# An antibody Fv against a RING-type domain

The target was a RING-type domain-containing protein from Eumetazoa, possibly one domain of a longer chain.

Target sequence: MDEQSVESIAEVFRCFICMEKLRDARLCPHCSKLCCFSCIRRWLTEQRAQCPHCRAPLQLRELVNCRWAEEVTQQLDTLQLCSLTKHEDNDKDKSVQYQ

Starting Fv: VH: EVQLVESGGGLVQPGGSLRLSCAASGFDYDNPVMHWVRQAPGKGLEWVASIITAIGKTYYADSVKGRFTISADTSKNTAYLQMNSLRAEDTAVYYCARGPYFDDGLRRLYFDYWGQGTLVTVSS VL: DIQMTQSPSSLSASVGDRVTITCRASQSIYRYLAWYQQKPGKAPKLLIYSASSLQSGVPSRFSGSRSGTDFTLTISSLQPEDFATYYCQQTGRSFSGLTFGQGTKVEIK

The predicted pose of the binder on its target:
């Protein structure tokens, strides 16, 4: 899997609100967007009882707990580390060669 | 139609404090991220701070962490930058800026709207 | 900590010239890079986002490209209004990584 494909998949598994890695992942049952629990809780209690993405009415109790999404994020991190390490080694070798 | 207007800049002594304001108009109140970016005279751009207004989450550049506080008042459509313990190297034009919506599924932390800037001078 | 190294720091060019500015990230930032134009006394203006996407209202003579961690802004035929300073910005992984390149001043020859 190339770097572009890994980054595209990784983008799906970030919090829609804070754009960070998911922590205590929750899923909107209407549109399947993922958020950190702390982020979506504050949104629903302080803004509106609606999904921030699809705008459907949404209560905290309707959120789907998605621990599996956090596990996917860990696997994606491993793939990105392998890709990043491979890329950095090639860049360092090329830089040395150019000197 | 869409405007960001900064205010609160001025001359201040080292160690002093200032509070900058960024008044937004023509925006949807639900804009989730506001930013401050500064530019020292004759120098490049430096990101300073950001706030996700919907949830109150804040982020700071290492150069200002512990001294500056970003905040927002959504009822006034205004973001603020409280600057404490000011140093000579904080002298700059301070811009407020806004990023795009999140709703297309892409991460978009680029700044598509900018204010005119307000000058902060830290000098004895 | 991701560093954005922009080159050249300045260049001189004539109207009609093809101008190329480069920006290198110290780590992979995927396509999360933006280009800005700034004229003296004015706020920056967004030109390119996501490495190669043209912002609405920006002339088509501007283009962006990516090769690994190397990013390029190209002006295919320089116009009088294009004499300005250009900045790249990483827009990627976290807010702590919203760093700018040092800038490239494009001057009239």
């Amino acid at each position: 899997m190339d770097e572009q494909s890994v980054e595209s998949i990784a983008e799906v598994f970030r919090c829609f609100i804070c754009m960070e890695k998911l922590r205590d992942a929750r899923l909107c049952p209407h549109c399947s967007k993922l958020c950190c629990f702390s982020c979506i809780r504050r949104w629903l209690t302080e803004q509106r009882a609606q999904c921030p993405h699809c705008r459907a009415p949404l209560q905290l109790r309707e959120l789907v707990n998605c621990r599996w999404a956090e596990e996917v994020t860990q696997q994606l991190d491993t793939l990105q580390l392998c890709s990043l390490t491979k890329h950095e080694d090639n860049d360092k070798d090329k830089s040395v060669q150019y000197q | 139609e869409v405007q960001l207007v900064e205010s609160g800049g001025g001359l201040v002594q080292p160690g002093g404090s200032l509070r900058l304001s960024c008044a937004a108009s023509g925006f949807d109140y639900d804009n989730p991220v506001m930013h401050w970016v500064r530019q020292a005279p004759g120098k490049g751009l430096e990101w300073v701070a950001s706030i996700i207004t919907a949830i109150g989450k804040t982020y700071y550049a290492d150069s200002v962490k512990g001294r500056f506080t970003i905040s927002a008042d959504t009822s006034k459509n205004t973001a603020y930058l409280q600057m404490n313990s000011l140093r000579a190297e904080d002298t700059a034009v301070y811009y407020c800026a806004r990023g795009p919506y999140f709703d297309d599924g892409l991460r978009r932390l680029y700044f598509d709207y900018w204010g005119q800037g307000t000058l902060v001078t830290v000098s004895s | 900590d991701i560093q954005m190294t922009q080159s050249p720091s300045s260049l001189s060019a004539s109207v009609g010239d093809r101008v190329t500015i480069t920006c290198r990230a110290s780590q992979s930032i995927y396509r999360y890079l933006a280009w800005y134009q700034q004229k003296p006394g004015k706020a920056p203006k967004l030109l390119i986002y996501s490495a190669s996407s043209l912002q609405s209202g920006v002339p088509s003579r501007f283009s962006g490209s990516r090769s690994g961690t190397d990013f390029t802004l190209t002006i295919s035929s320089l116009q009088p209004e294009d004499f300005a300073t250009y900045y790249c910005q990483q827009t990627g992984r976290s807010f702590s990584g919203l760093t700018f390149g040092q800038g490239t001043k494009v001057e009239i020859k």

Binder residues are marked HC (heavy chain) or LC (light chain), and unmarked residues belong to the target. Numbering is sequential along each chain and follows no antibody scheme. All structures, and all verdicts on binding, were computed rather than measured.

At the start, CDR-H2 lay against I17, C18, C39, R42, W43 and Q47. CDR-H3 reached F16, M19, E11 and R14, with HC R107 forming a salt bridge to E11. The light chain faced the acidic N-terminal helix from E3 to E11, and LC F95 packed on M19. Each variant was built on the best design so far, the incumbent, and compared with it.

## 1. HC F102Y

HC F102, in CDR-H3, packed on F16. With a tyrosine there, predicted affinity stayed level, and the starting design remained the incumbent.

The new ring also packed on F16, suggesting that the hydroxyl added little. Elsewhere, the HC R107 salt bridge to E11 and the LC Y30 hydrogen bond to S8 disappeared at no evident cost.

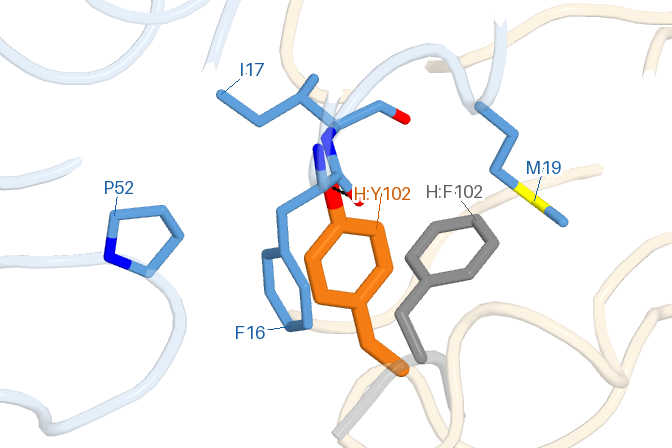
HC F102Y near F16, I17, M19 and P52, with the old side chain gray, the new one orange and target residues blue. Only one of the repeated predictions is pictured each time, with dashes for its possible hydrogen bonds; the text counts only contacts that most of the models share.

## 2. HC R107Q/R108W

In CDR-H3, HC R107 bridged to E11 and packed on M19 and the like-charged R14, while HC R108 only grazed M19. The computed verdict on the pair was a probable loss in affinity, and it was dropped.

HC Q107 packed on F16 and M19 and hydrogen-bonded to the F16 backbone. HC W108 still only grazed M19, and LC R31 took up a salt bridge with E11. Removing two positive charges near an acidic helix may have hurt, but neither change was tested alone.

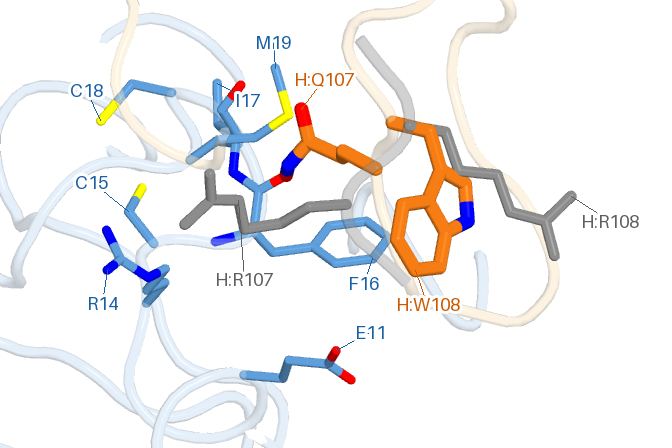
HC R107Q/R108W with E11, R14, F16 and M19 among the nearby target residues.

## 3. HC Y101L

HC Y101, in CDR-H3, had no steady contact with the target. The leucine mutant showed enhanced binding in the prediction and became the incumbent.

HC L101 made no steady contact either. LC R93 gained a backbone hydrogen bond to R14, while the HC R107 bridge to E11 and the LC S28 hydrogen bond to E3 were lost. These contacts did not explain the gain, though a smaller side chain may have let the loop settle differently.

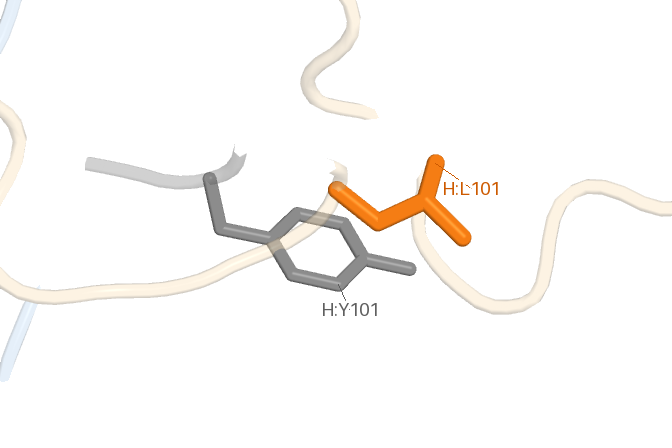
HC Y101L, with the old binder laid onto the new pose and no target residue close enough to draw.

## 4. HC I52V

HC I52, in CDR-H2, packed on C18. With valine, modelled binding went down sharply, and the isoleucine was kept.

HC V52 left C18 and only brushed I17. HC A54 lost its packing on Q47, and HC R107 came close to the like charge of R14. Valine is just one methylene smaller, so this patch probably depended on a close hydrophobic fit.

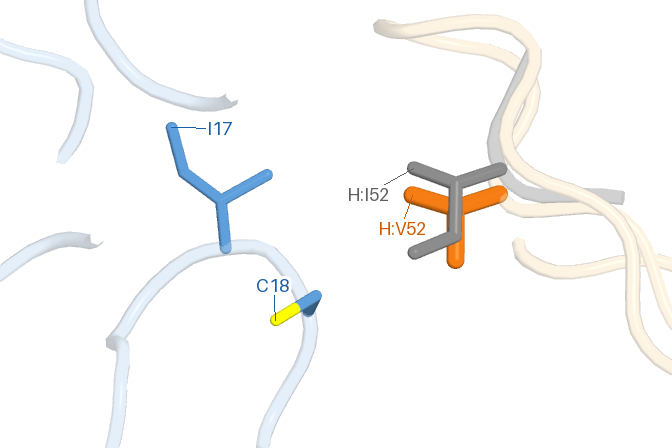
HC I52V beside I17 and C18.

## 5. HC L106Y/LC R93Y

HC L106, in CDR-H3, packed on E11. LC R93, in CDR-L3, made a backbone hydrogen bond to R14 despite their like charges. Predicted binding strength for the double variant seemed level with the incumbent's, so neither change was adopted.

HC Y106 made only glancing contact with E11. LC Y93 kept the bond to R14, as a backbone interaction can survive a side-chain swap. Relief of charge repulsion may have offset the lost packing, or both may have mattered little.

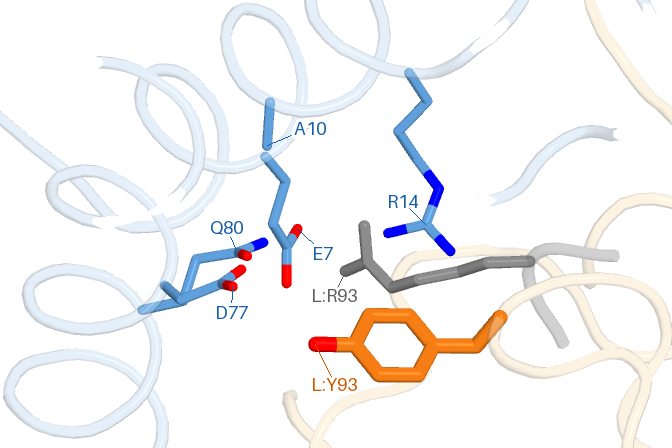
LC R93Y among E7, A10, R14, D77 and Q80.

## 6. HC R108P

In the incumbent, HC R108 packed on M19. The proline variant was predicted to bind no differently and was set aside.

HC P108 had no steady target contact, and the bond from LC R93 to R14 was lost. Apparently neither that bond nor the arginine's packing was essential, and the loop could accept a constrained backbone here.

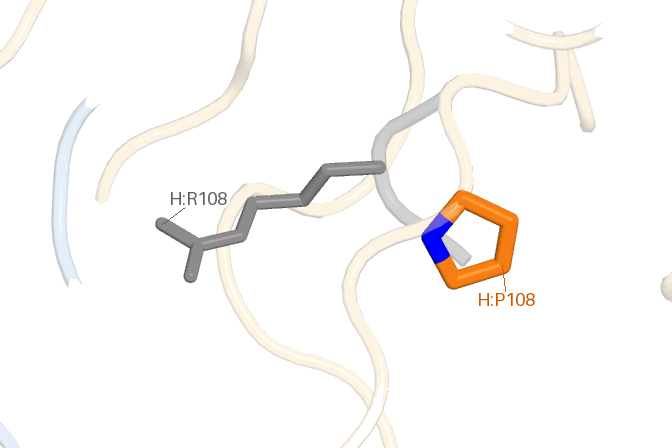
HC R108P, with the old binder laid onto the new pose and no target residue within drawing range.

## 7. LC Y32R

LC Y32, in CDR-L1, had only a faint contact with E11 by this point. For the arginine variant, computed affinity rose, making it the new incumbent.

LC R32 formed a salt bridge with E7. LC Y30 gained packing on E3, and the framework residue LC R66 bridged to E3, while the LC R93 bond to R14 was lost. A long, positive side chain plausibly suited this row of glutamates and helped seat its neighbours.

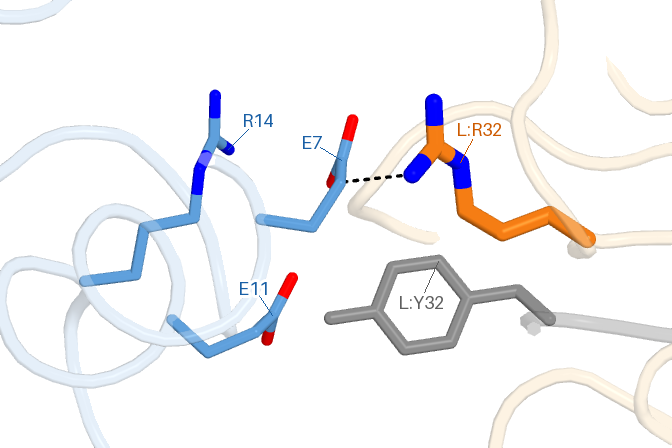
LC Y32R beside E7, E11 and R14.

## 8. HC R108Y/L109I

HC R108 now hydrogen-bonded to the F16 backbone, and both it and HC L109 packed on M19. The modelling read this pair as a probable gain in affinity, and both changes were carried forward.

HC Y108 made no steady contact, while HC I109 stayed on M19. HC R107 took over the bond to the F16 backbone and packed on E11, and HC L106 gained packing on E7. The benefit may have come from a rearranged CDR-H3, but could not be assigned to either change alone.

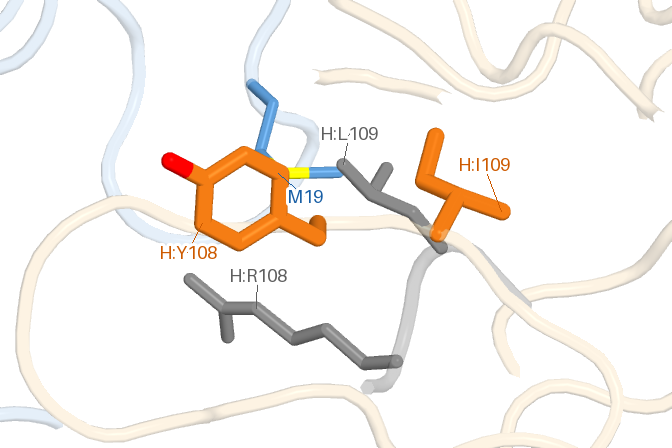
HC R108Y/L109I near M19, with the old binder laid onto the new pose.

## 9. LC R32Y

This change restored the original tyrosine in place of LC R32, which bridged to E7. The mutant's predicted binding was diminished, so the arginine stayed.

LC Y32 hydrogen-bonded to E11 and packed on E11 and M19, but the pose shifted. LC S28 and LC R66 engaged E7, and LC Y30 moved from E3 to E11. HC L106 lost its packing on E7, as did HC R107 on E11. Together with variant 7, this suggested that the arginine held the Fv in a favorable position along the helix.

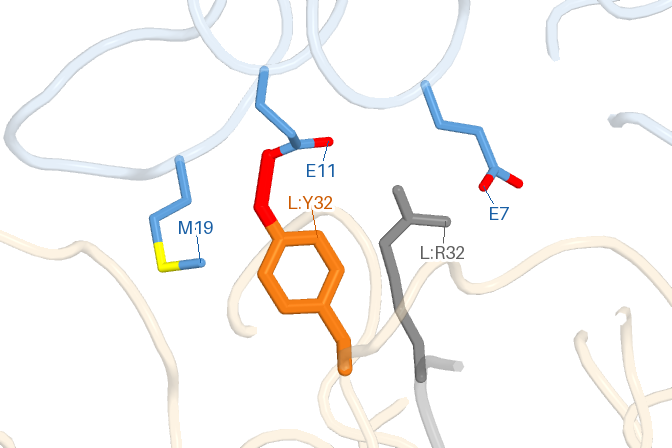
LC R32Y with E7, E11 and M19.

## 10. HC L101N/LC S28G

HC L101 lightly touched I17 and W43, and LC S28, in CDR-L1, lightly touched L84 and T85. With both replaced, expected binding went down steeply, and the pair was discarded.

HC N101 had no steady contact, and LC G28 only brushed L84. The pose shifted: HC D30 gained a salt bridge to R48, but packing was lost from HC F102 on W43, HC L106 on E7 and HC R107 on E11. Either a polar residue in CDR-H3 or a flexible glycine in CDR-L1 could have unsettled the loops.

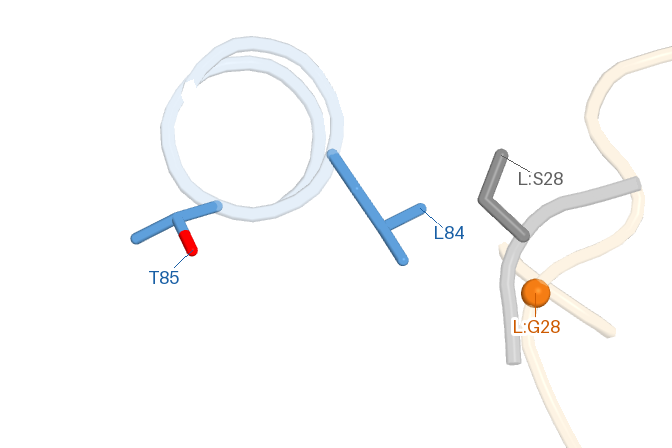
LC S28G beside L84 and T85.

## 11. HC N31D

HC N31, in CDR-H1, packed on W43. Computed binding strength with aspartate seemed level, and the incumbent stood.

HC D31 packed on W43 too. The two side chains are nearly the same shape, which probably mattered more here than charge.

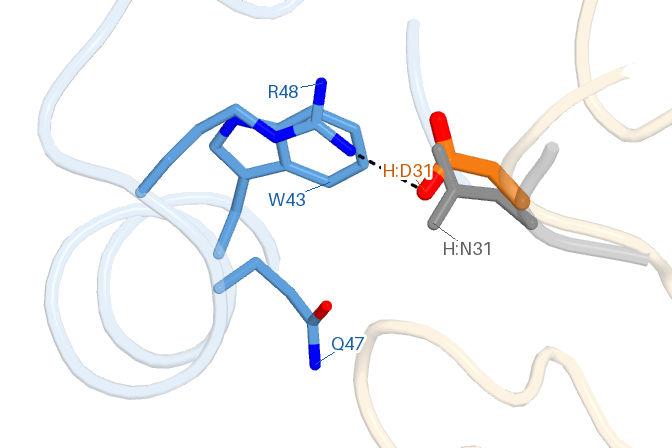
HC N31D near W43, Q47 and R48.

## 12. LC T91S

LC T91, in CDR-L3, made no steady target contact. The serine variant was modelled as neither a stronger nor a weaker binder and was not kept.

LC S91 also stayed clear of the target, although HC F102 gained packing on I17. The missing methyl group apparently contributed little.

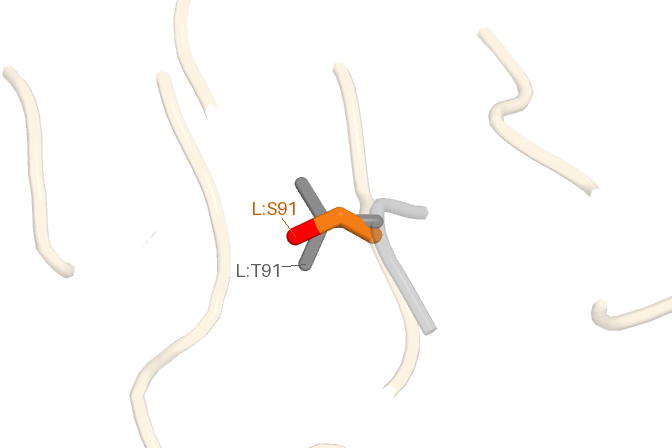
LC T91S, with no target residue near enough to be shown.

## 13. HC L106K

HC L106 now packed on E7, S8 and E11. For the lysine variant, predicted affinity held level, leaving the incumbent in place.

HC K106 made no steady contact, and HC R107 lost its packing on E11. As in variant 5, the leucine's contacts seemed dispensable. Simply placing a positive charge near the acidic helix produced neither a salt bridge nor a gain.

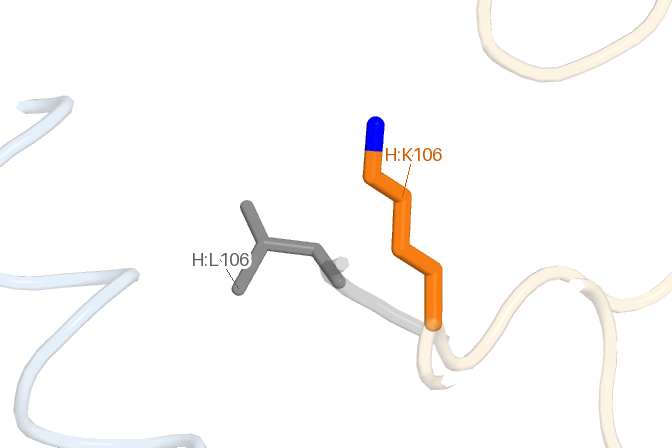
HC L106K, with the old binder laid onto the new pose and no target residue close enough to appear.

## 14. LC Y30D

LC Y30, in CDR-L1, packed on E3, Q4 and E7. The computed reading for aspartate was a probable large loss in affinity, and the tyrosine was retained.

LC D30 had no steady contact, and the pose shifted. LC R32 bridged to E11, LC R93 packed on E7, and HC Y59 bonded to the C18 backbone. Packing was lost from HC I55 on W43, HC L106 on E7 and HC R107 on E11. The change likely did double damage by removing a broad ring and setting a negative charge against glutamates.

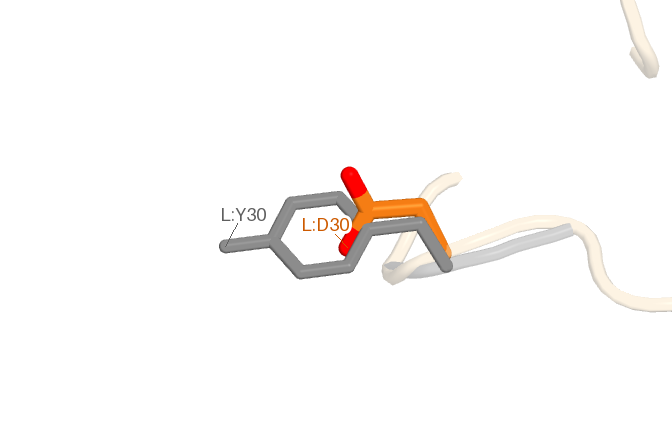
LC Y30D, with the old binder laid onto the new pose and no target residue near enough to draw.

## 15. HC K57S/LC R93K

HC K57, in CDR-H2, packed on C18 and bridged to E20. LC R93 bridged to E7, hydrogen-bonded to Q80 and packed on the like-charged R14. The double mutant's predicted binding was greatly diminished, and it was rejected.

No reliable pose emerged, so new contacts could not be read. Serine cannot replace the lysine's salt bridge or reach, and lysine lacks arginine's hydrogen-bonding range. LC R93 had been replaceable in variant 5, which pointed tentatively toward HC K57S, but that was an earlier design and neither change was isolated.

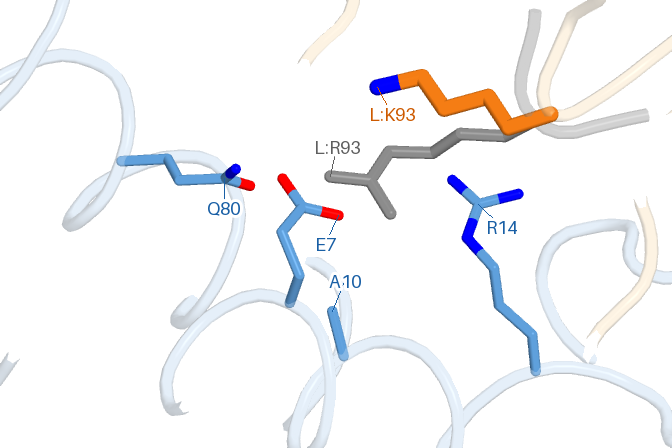
LC R93K with E7, A10, R14 and Q80, the variant laid onto the earlier design's pose.

## The final design

The best design was variant 8, carrying HC Y101L/R108Y/L109I and LC Y32R. It was predicted to bind far better than the starting Fv, with moderate confidence in the modelled interface.

Final Fv: VH: EVQLVESGGGLVQPGGSLRLSCAASGFDYDNPVMHWVRQAPGKGLEWVASIITAIGKTYYADSVKGRFTISADTSKNTAYLQMNSLRAEDTAVYYCARGPLFDDGLRYIYFDYWGQGTLVTVSS VL: DIQMTQSPSSLSASVGDRVTITCRASQSIYRRLAWYQQKPGKAPKLLIYSASSLQSGVPSRFSGSRSGTDFTLTISSLQPEDFATYYCQQTGRSFSGLTFGQGTKVEIK

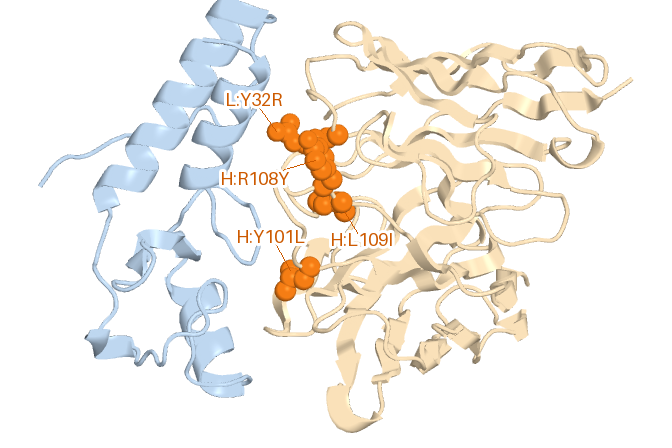
The whole final complex, with the target pale blue, the binder pale orange and side chains that differ from the start as orange spheres.

## What this target wants

Along the acidic helix, the predictions favored an arginine at LC 32 paired with E7 and a tyrosine at LC 30 lying across E3, Q4 and E7. LC R66 and LC R93 added salt bridges to E3 and E7.

On the loop from F16 to E20 and around W43, they favored close hydrophobic packing: isoleucine at HC 52 against C18, and an aromatic ring at HC 102 against F16. The final model also placed HC A54 and HC I55 on W43, HC I109 and LC F95 on M19, and HC K57 on E20. HC R107 linked the two regions by touching E11, F16 and M19. Leucine was preferred to tyrosine at HC 101 despite little direct contact, while HC 31, HC 106, HC 108 and LC 91 tolerated substitution.

The predictions argued against shortening HC I52, placing an acid at LC 30 or returning LC 32 to tyrosine. They also disfavored HC R107Q/R108W, HC L101N/LC S28G and HC K57S/LC R93K, though only as pairs. New contacts did not make up for a displaced pose, as every variant that shifted the Fv was predicted to bind less well.